How a nanobody meets a viral Holliday junction resolvase: a residue-by-residue reading

What does a small binder need in order to hold this target? The target is a Holliday junction resolvase from a virus, an enzyme of the family that cuts four-way DNA junctions. The binder is a nanobody, a single antibody domain that reaches its partner mostly through three loops, CDR1, CDR2 and CDR3. Everything here, structures and outcomes alike, is computed by a model, and nothing has been measured at the bench.

Target sequence: MRYENNEDLKRELKAIKKFVGLFKGSYKKLGPNDIDFRIFDSNNKICAYAEVKGKSCLLKDSFPLYVAARKLVKLCDKRLNPIIMWACEDGIIYAKVPELVGEMRWGGRTEVRDEAVNDKELMVYFEDPKPFKYVKF
Starting nanobody sequence: QVQLVESGGGLVRTGGSLRLSCAASGSTLKNGPMKWYRQAPGLQREWIATIWNGMPPLYASSVEGRFTGSRENEETVYLYLNNLEPEDTAVYYCEVTLARRRISYWGQGTQVTVSS

In silico complex, binder last:
């Protein structure tokens, strides 16, 4: 579990605000052990749940996308209409979780083939952009 | 093991149009993004477009509205250059980056020259 810093939270809020603005919806930030956000439609009805990841790059450099497998476990109930999104510097990329097909690999921030177990965790990588959409800020 | 070949460059007058193509061979990036860059004499290489499978292309502000990218298939993308200006004179390159190795592959480039 990692500390959220001010810059990460600001980017996440910018992302979710942009996302719900597309359909005049709203959101509620949930607790640290929950999915990040509950999403409400324009009639104030719950319509989705969203996990938001920061990605320190531009949209043009975003792929492959990736996320820790443990985060996807939080998003495995399709009745919640789960959304995953990455907040890049100039926009957001998002998808409906049930539409995703990814590849599991041990990985993370360090790319060392022989150090598979120390600081790494199981990650899911998405190289195919087909299930995704993006919106510029 | 990816080889990229650009083609379609040439000499054109201001206001003219060209179609560039980029063909990949060897190990193909079936669904990954292919990018277009250009480099004018004496300047740094500039990103101009990213061509996705399934999502709309991204463009640099300097070419948005004038250039249009498309993907024909898993190995070939096009870049349509419209309303060309002398400032568009450059060698145009396509590029892919393999995620596993974080290795970028580049083509040899195709020259576009826009005359007044």
């Amino acid at each position: 579990m990692r500390y959220e810093n001010n810059e990460d939270l600001k980017r996440e809020l910018k992302a979710i605000k942009k996302f719900v603005g597309l359909f005049k919806g709203s959101y509620k930030k949930l607790g640290p052990n929950d999915i990040d956000f509950r999403i409400f439609d324009s009639n104030n009805k719950i319509c989705a749940y969203a996990e938001v990841k920061g990605k320190s790059c531009l949209l043009k450099d975003s792929f492959p996308l990736y996320v820790a497998a443990r985060k996807l476990v939080k998003l495995c109930d399709k009745r919640l209409n789960p959304i995953i999104m990455w907040a890049c510097e100039d926009g957001i990329i998002y998808a409906k979780v049930p539409e995703l097909v990814g590849e599991m690999r041990w990985g993370g921030r360090t790319e060392v083939r022989d150090e598979a177990v120390n600081d790494k965790e199981l990650m899911v990588y998405f190289e195919d952009p087909k299930p995704f959409k993006y919106v510029k800020f | 093991q990816v080889q990229l070949v650009e083609s379609g460059g040439g000499l054109v007058r201001t206001g003219g149009s060209l179609r560039l193509s980029c063909a990949a061979s060897g190990s193909t990036l079936k669904n990954g993004p292919m990018k277009w860059y250009r480099q004018a004499p004496g300047l740094q290489r500039e990103w101009i477009a990213t061509i996705w499978n399934g999502m709309p292309p991204l463009y640099a502000s300097s070419v948005e509205g004038r250039f249009t990218g498309s993907r024909e298939n898993e190995e070939t993308v096009y870049l349509y250059l419209n309303n060309l200006e002398p400032e568009d004179t450059a060698v145009y390159y396509c590029e892919v980056t393999l995620a596993r190795r974080r290795i970028s592959y580049w083509g040899q480039g195709t020259q576009v020259t826009v005359s007044s």

Residues are numbered sequentially along each chain, not by an antibody scheme. Look first at how the starting design sits. In CDR1, binder N31 hydrogen-bonds to target D128, P33 rests on F63, and K35 forms a salt bridge with D61 and a hydrogen bond to the backbone of K60. In CDR2, W52 covers F63 and P129, M55 lies over F63, F132, K133 and Y134, and L58 covers L59, K60 and Y134. The backbones of P56 and P57 also hydrogen-bond to Y134. In CDR3, A99 touches P64 and E127, while R100 pairs with E103. The site is mixed: greasy and aromatic patches with charges among them. Each round changes the best design so far, called the reference.

Begin with W52Y/R100Y. In the reference, W52 covers target F63 and P129, and R100 makes a salt bridge with E103, with the target's own positive R105 nearby. Will W52Y/R100Y let the binder engage the target more strongly?
Prediction: No, far less strongly. The model finds no settled placement for this variant, so its new contacts can't be read. Uncharged Y100 cannot replace the salt bridge, which may be part of the reason, but the edits come together and neither can be blamed alone. The reference stays.

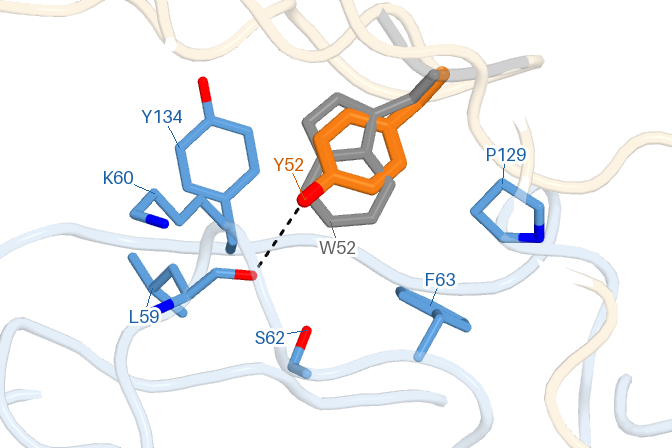
W52Y beside target residues F63, P129 and Y134, with the old side chain in gray, the new one in orange and the target in blue. Dashes in these pictures mark polar contacts in a single prediction; the discussion ignores those that don't recur across predictions.

Now N31Y/P56E. N31 hydrogen-bonds to D128 and rests against it; P56 lies on Y134 and hydrogen-bonds to it through its backbone. Compare the N31Y/P56E variant with the reference: which binds the target more tightly?
Prediction: The N31Y/P56E variant. Y31 now lies against both E127 and D128. E56 still covers Y134, though its backbone hydrogen bond is no longer seen. Nearby, the backbone of Y59 hydrogen-bonds to target K136, and binder E64 forms a salt bridge with K136. Tyrosine's larger surface probably helps, but the two edits share the credit. Both are carried forward.

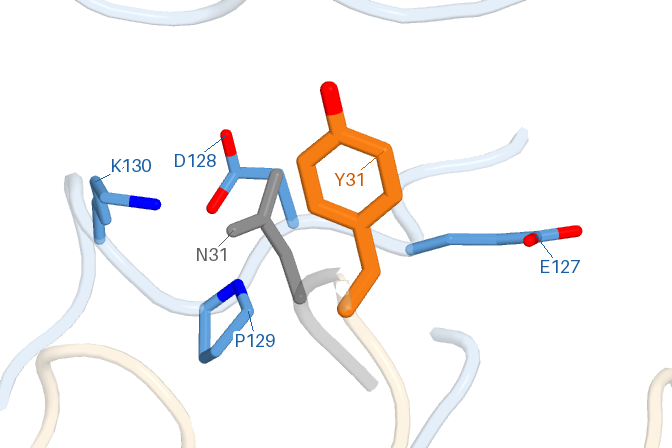
N31Y beside target residues E127, D128, P129 and K130.

Stay with the aromatic residues: the next round is Y31T/W52I. Y31 covers E127 and D128, and W52 now covers F63, P129 and Y134. Is binding to the target enhanced by the Y31T/W52I variant?
Prediction: No, greatly diminished. Again the model settles on no reliable pose. Both edits remove an aromatic ring from the interface, a plausible cause, though the round cannot say which loss matters more. The reference is unchanged.

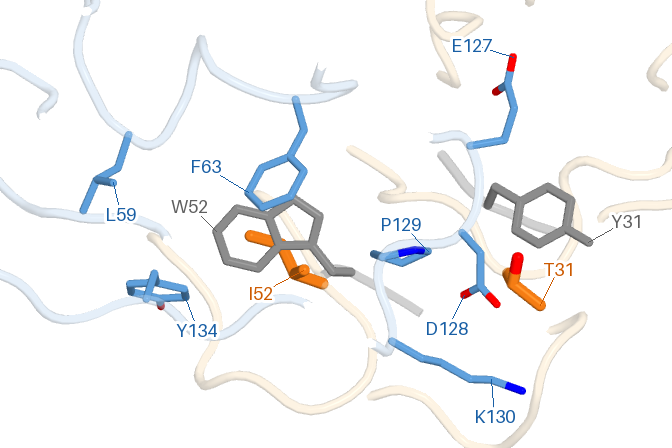
Y31T and W52I beside target residues F63, E127, D128, P129 and Y134.

Next, L58N/R101G. L58 covers L59, K60, Y134 and K136 of the target, while R101 only grazes D61 and F63. What would you expect if L58N/R101G were applied to the binder and then tested against the target?
Prediction: Expect much weaker binding, likely. No dependable pose emerges, so the new contacts stay unknown. Polar asparagine is a poor substitute for leucine's greasy surface, which may explain the drop, but glycine arrives in the same round. Neither edit is kept.

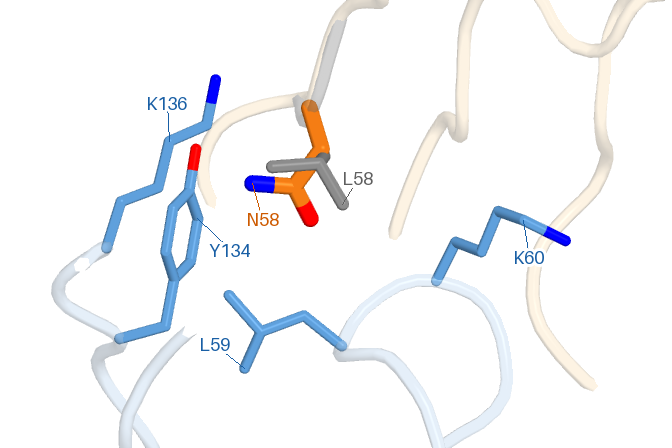
L58N, laid onto the earlier design's pose, beside target residues L59, K60, Y134 and K136.

Turn to CDR3 and a single edit, A99L. In the reference, the small A99 makes no lasting contact with the target. Is A99L harmful or helpful to the complex with the target?
Prediction: Helpful. L99 reaches F63, P64 and the side of E127, and the salt bridge between binder R100 and target E103, absent from the previous reference, is back. The likely reason is size: leucine offers greasy surface that alanine lacks. With no other edit in the round, the predicted gain belongs to this one, and L99 joins the reference.

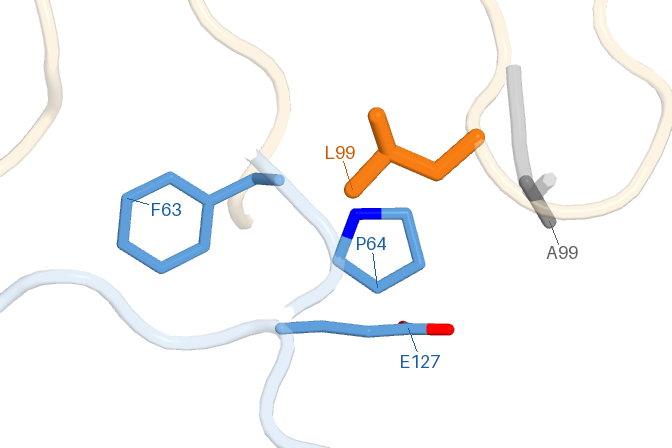
A99L beside target residues F63, P64 and E127.

Another single edit: M55L, in the middle of CDR2. M55 covers F63, F132, K133 and Y134. Would M55L help or hurt the interaction with the target?
Prediction: Help. L55 keeps F63, K133 and Y134, and exchanges F132 for P129. The backbone of E56 also hydrogen-bonds to Y134 again. Both side chains are greasy and similar in size, so the contacts explain the gain only in part; the recovered hydrogen bond may contribute. L55 is carried forward.

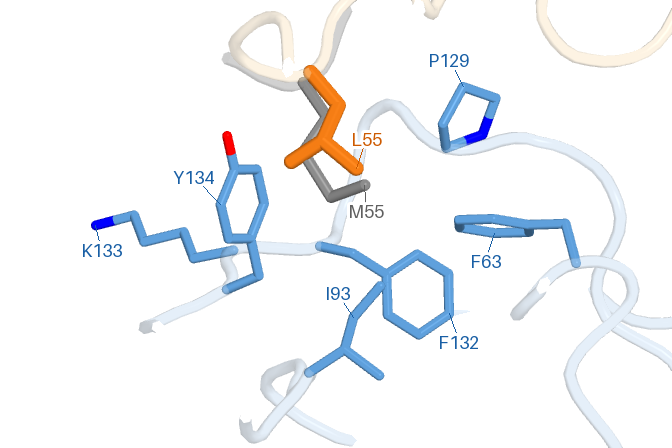
M55L beside target residues F63, P129, F132, K133 and Y134.

What about reversing a charge? R101 in CDR3 has no lasting contact with the target in the current reference. Will R101E let the binder engage the target more strongly?
Prediction: No, about as strongly. E101 finds no lasting contact either. A side chain that touches nothing before or after the edit has little obvious way to matter, which fits the result. The reference keeps R101.

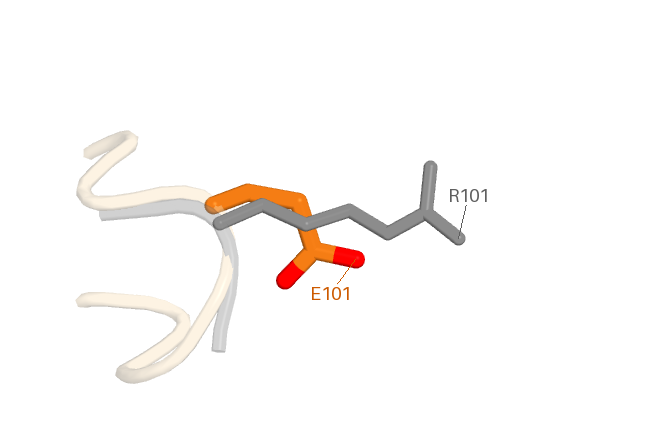
R101E, with no target residue close enough to be drawn.

Now several small changes at once: T50V/E56D/L99V. T50 only brushes K60. E56 lies on Y134 and hydrogen-bonds to it through its backbone, and L99 covers F63, P64 and E127. Compare the T50V/E56D/L99V variant with the reference: which binds the target more tightly?
Prediction: Neither; they look equivalent. V50 settles against K60. D56 keeps the backbone hydrogen bond but no longer covers Y134, and the shorter V99 holds only P64. Binder K35 also loses its hydrogen bond to the backbone of K60. Gains and losses may roughly cancel, but the edits are not separated. The reference stays.

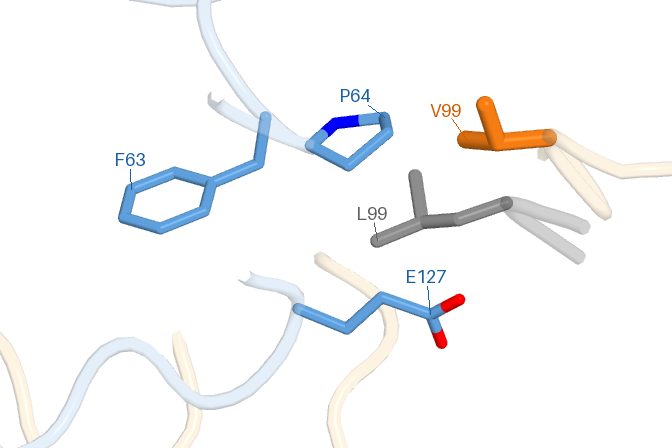
L99V beside target residues F63, P64 and E127.

Consider a glycine. G54, in CDR2, lies close to P129 and K130 with only slight contact. Is binding to the target enhanced by the G54W variant?
Prediction: No, greatly diminished. The model gives no trustworthy pose. Glycine has no side chain and tryptophan has the largest, so crowding is a reasonable inference, though it cannot be seen directly. G54 remains.

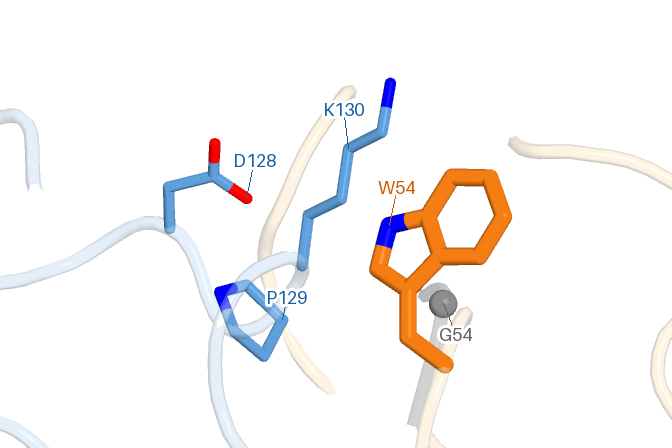
G54W beside target residues D128, P129 and K130.

Then the buried charge in CDR1. K35 forms a salt bridge with target D61 and a hydrogen bond to the backbone of K60. What would you expect if K35D were applied to the binder and then tested against the target?
Prediction: Expect much weaker binding, likely. D35 makes no lasting contact, and L99 loses its hold on P64. The probable reason is charge: the edit puts a negative side chain where a positive one paired with negative D61. K35 stays in the reference.

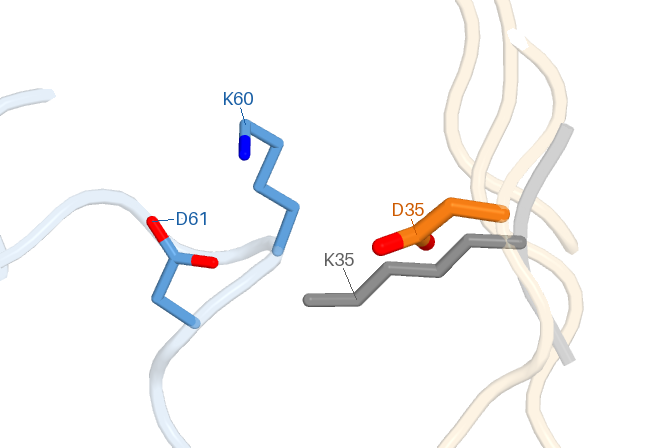
K35D beside target residues K60 and D61.

The same position returns with company in K35S/L99Y. K35 still holds D61 and the backbone of K60; L99 covers F63, P64 and E127. Is K35S/L99Y harmful or helpful to the complex with the target?
Prediction: Harmful, plainly. S35 makes no lasting contact. Y99 still covers F63, P64 and E127, and W52 gains contact with K60. Uncharged serine cannot form the salt bridge with D61, which is the likelier cause, though the round does not isolate it. The reference is unchanged.

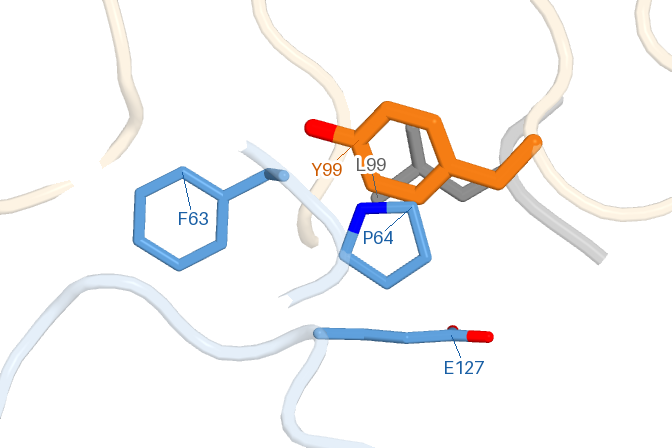
L99Y beside target residues F63, P64 and E127.

Back to CDR2 with W52T/E56V. W52 covers F63, P129 and Y134; E56 covers Y134 and hydrogen-bonds to it through its backbone. Would W52T/E56V help or hurt the interaction with the target?
Prediction: Hurt, and by a large margin. T52 keeps only P129, and V56 just grazes Y134. The backbone hydrogen bond from P57 to Y134 goes, as do L55's contact with P129 and L58's with K136. In return, K30 pairs with D128, P33 meets F63 and L55 reaches F132. Threonine is far smaller than tryptophan, a likely part of the loss, but E56V may share in it. Neither edit is kept.

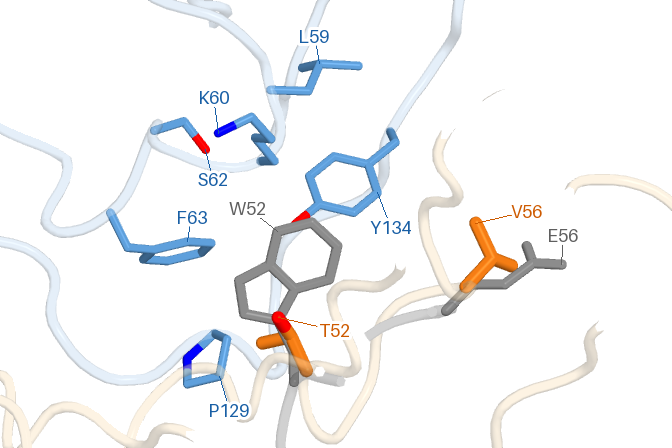
W52T and E56V beside target residues F63, P129 and Y134.

Now N53F/L58Y/R100K. N53 touches P129 and K130 only lightly. L58 covers L59, K60, Y134 and K136. R100 forms salt bridges with E103 and E127, close to the target's R105. Will N53F/L58Y/R100K let the binder engage the target more strongly?
Prediction: No, far less strongly. There is no reliable pose to examine. Lysine keeps the positive charge at 100, so loss of charge is not the explanation, and nothing here tells the edits apart. The reference stays.

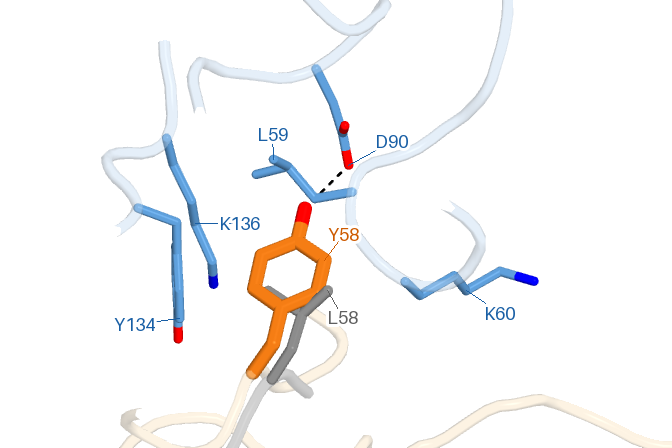
L58Y beside target residues L59, K60, Y134 and K136.

Can residues away from the contact surface matter? T28 and G32 in CDR1 and I103 in CDR3 all lack lasting contact with the target. Compare the T28N/G32A/I103V variant with the reference: which binds the target more tightly?
Prediction: The T28N/G32A/I103V variant. Yet N28, A32 and V103 make no lasting contact either. The contacts do not explain this gain, and no single edit can claim it. All of them are carried forward.

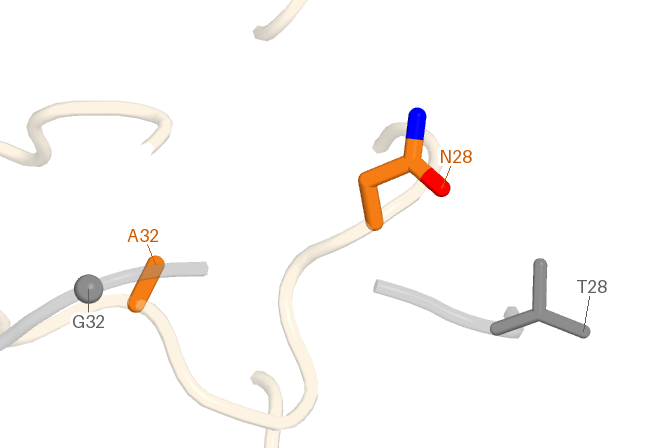
T28N and G32A, with the old binder laid onto the new pose and no target residue close enough to be drawn.

Finally, L55F/R100K/R102M. L55 covers F63, P129, K133 and Y134; R100 pairs with E103 and E127; R102 grazes E111. Is binding to the target enhanced by the L55F/R100K/R102M variant?
Prediction: No, greatly diminished. F55 keeps L55's contacts and adds F132, but K100 only grazes E103 and E127, and M102 touches nothing lasting. Also gone are K35's hydrogen bond to the backbone of K60, W52's contact with Y134 and E56's backbone hydrogen bond to Y134. The weakened pairing at 100 may contribute, but the edits are not separated. The reference stands.

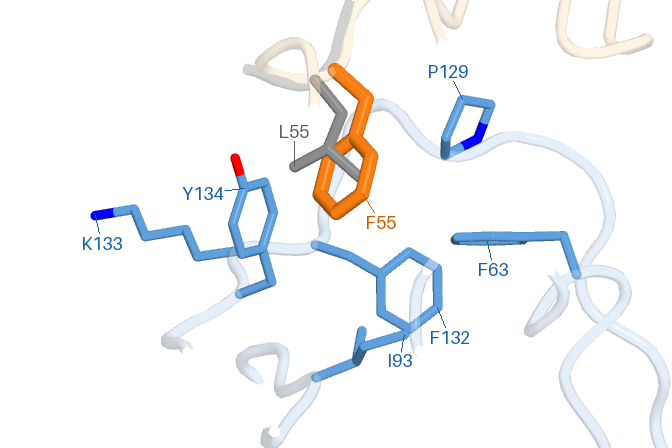
L55F beside target residues F63, P129, F132, K133 and Y134.

So the overall best is the design that gained T28N/G32A/I103V, on top of N31Y, P56E, A99L and M55L. It is predicted to bind far better than the starting design.

Final nanobody sequence: QVQLVESGGGLVRTGGSLRLSCAASGSNLKYAPMKWYRQAPGLQREWIATIWNGLEPLYASSVEGRFTGSRENEETVYLYLNNLEPEDTAVYYCEVTLLRRRVSYWGQGTQVTVSS

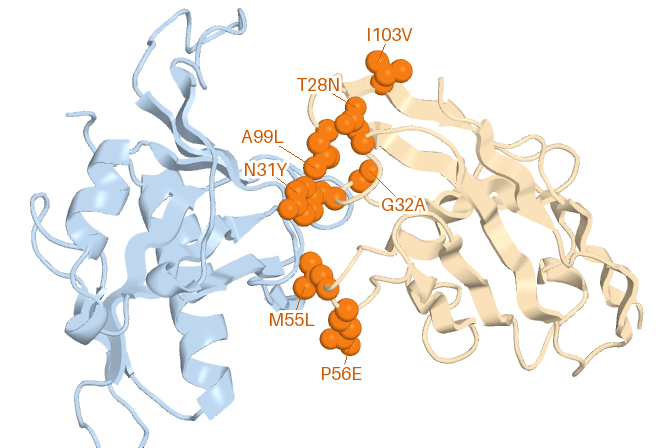
The whole final complex, with the target in pale blue, the binder in pale orange and the side chains that differ from the start as orange spheres.

What, then, does this target want from a binder? The predictions favor a broad greasy and aromatic surface pinned by well-placed charges. At 52 they favor tryptophan over F63, P129 and Y134; tyrosine, isoleucine and threonine all fare much worse, though always alongside another edit. At 31, tyrosine suits the edge formed by E127, D128 and P129, but it was never tested alone. At 55, leucine is predicted to beat methionine in a direct comparison, while phenylalanine appears only in a losing combination. At 58, leucine looks right, since asparagine and tyrosine both fail in company. At 99, leucine clearly improves on alanine; valine and tyrosine keep some or all of its contacts, but were tried only with other edits.

Charge needs equal care. Position 35 wants a lysine facing D61, and a negative side chain there is the clearest thing to avoid. Position 100 seems to want arginine facing E103 and E127, with lysine a doubtful substitute. The backbones of 56, 57 and 59 add hydrogen bonds to Y134 and K136, and E64 pairs with K136. Keep glycine at 54, where tryptophan is predicted to be very costly. Position 101 tolerates a change of charge. And leave room for surprise: edits at 28, 32 and 103 together bring a predicted gain that no contact accounts for.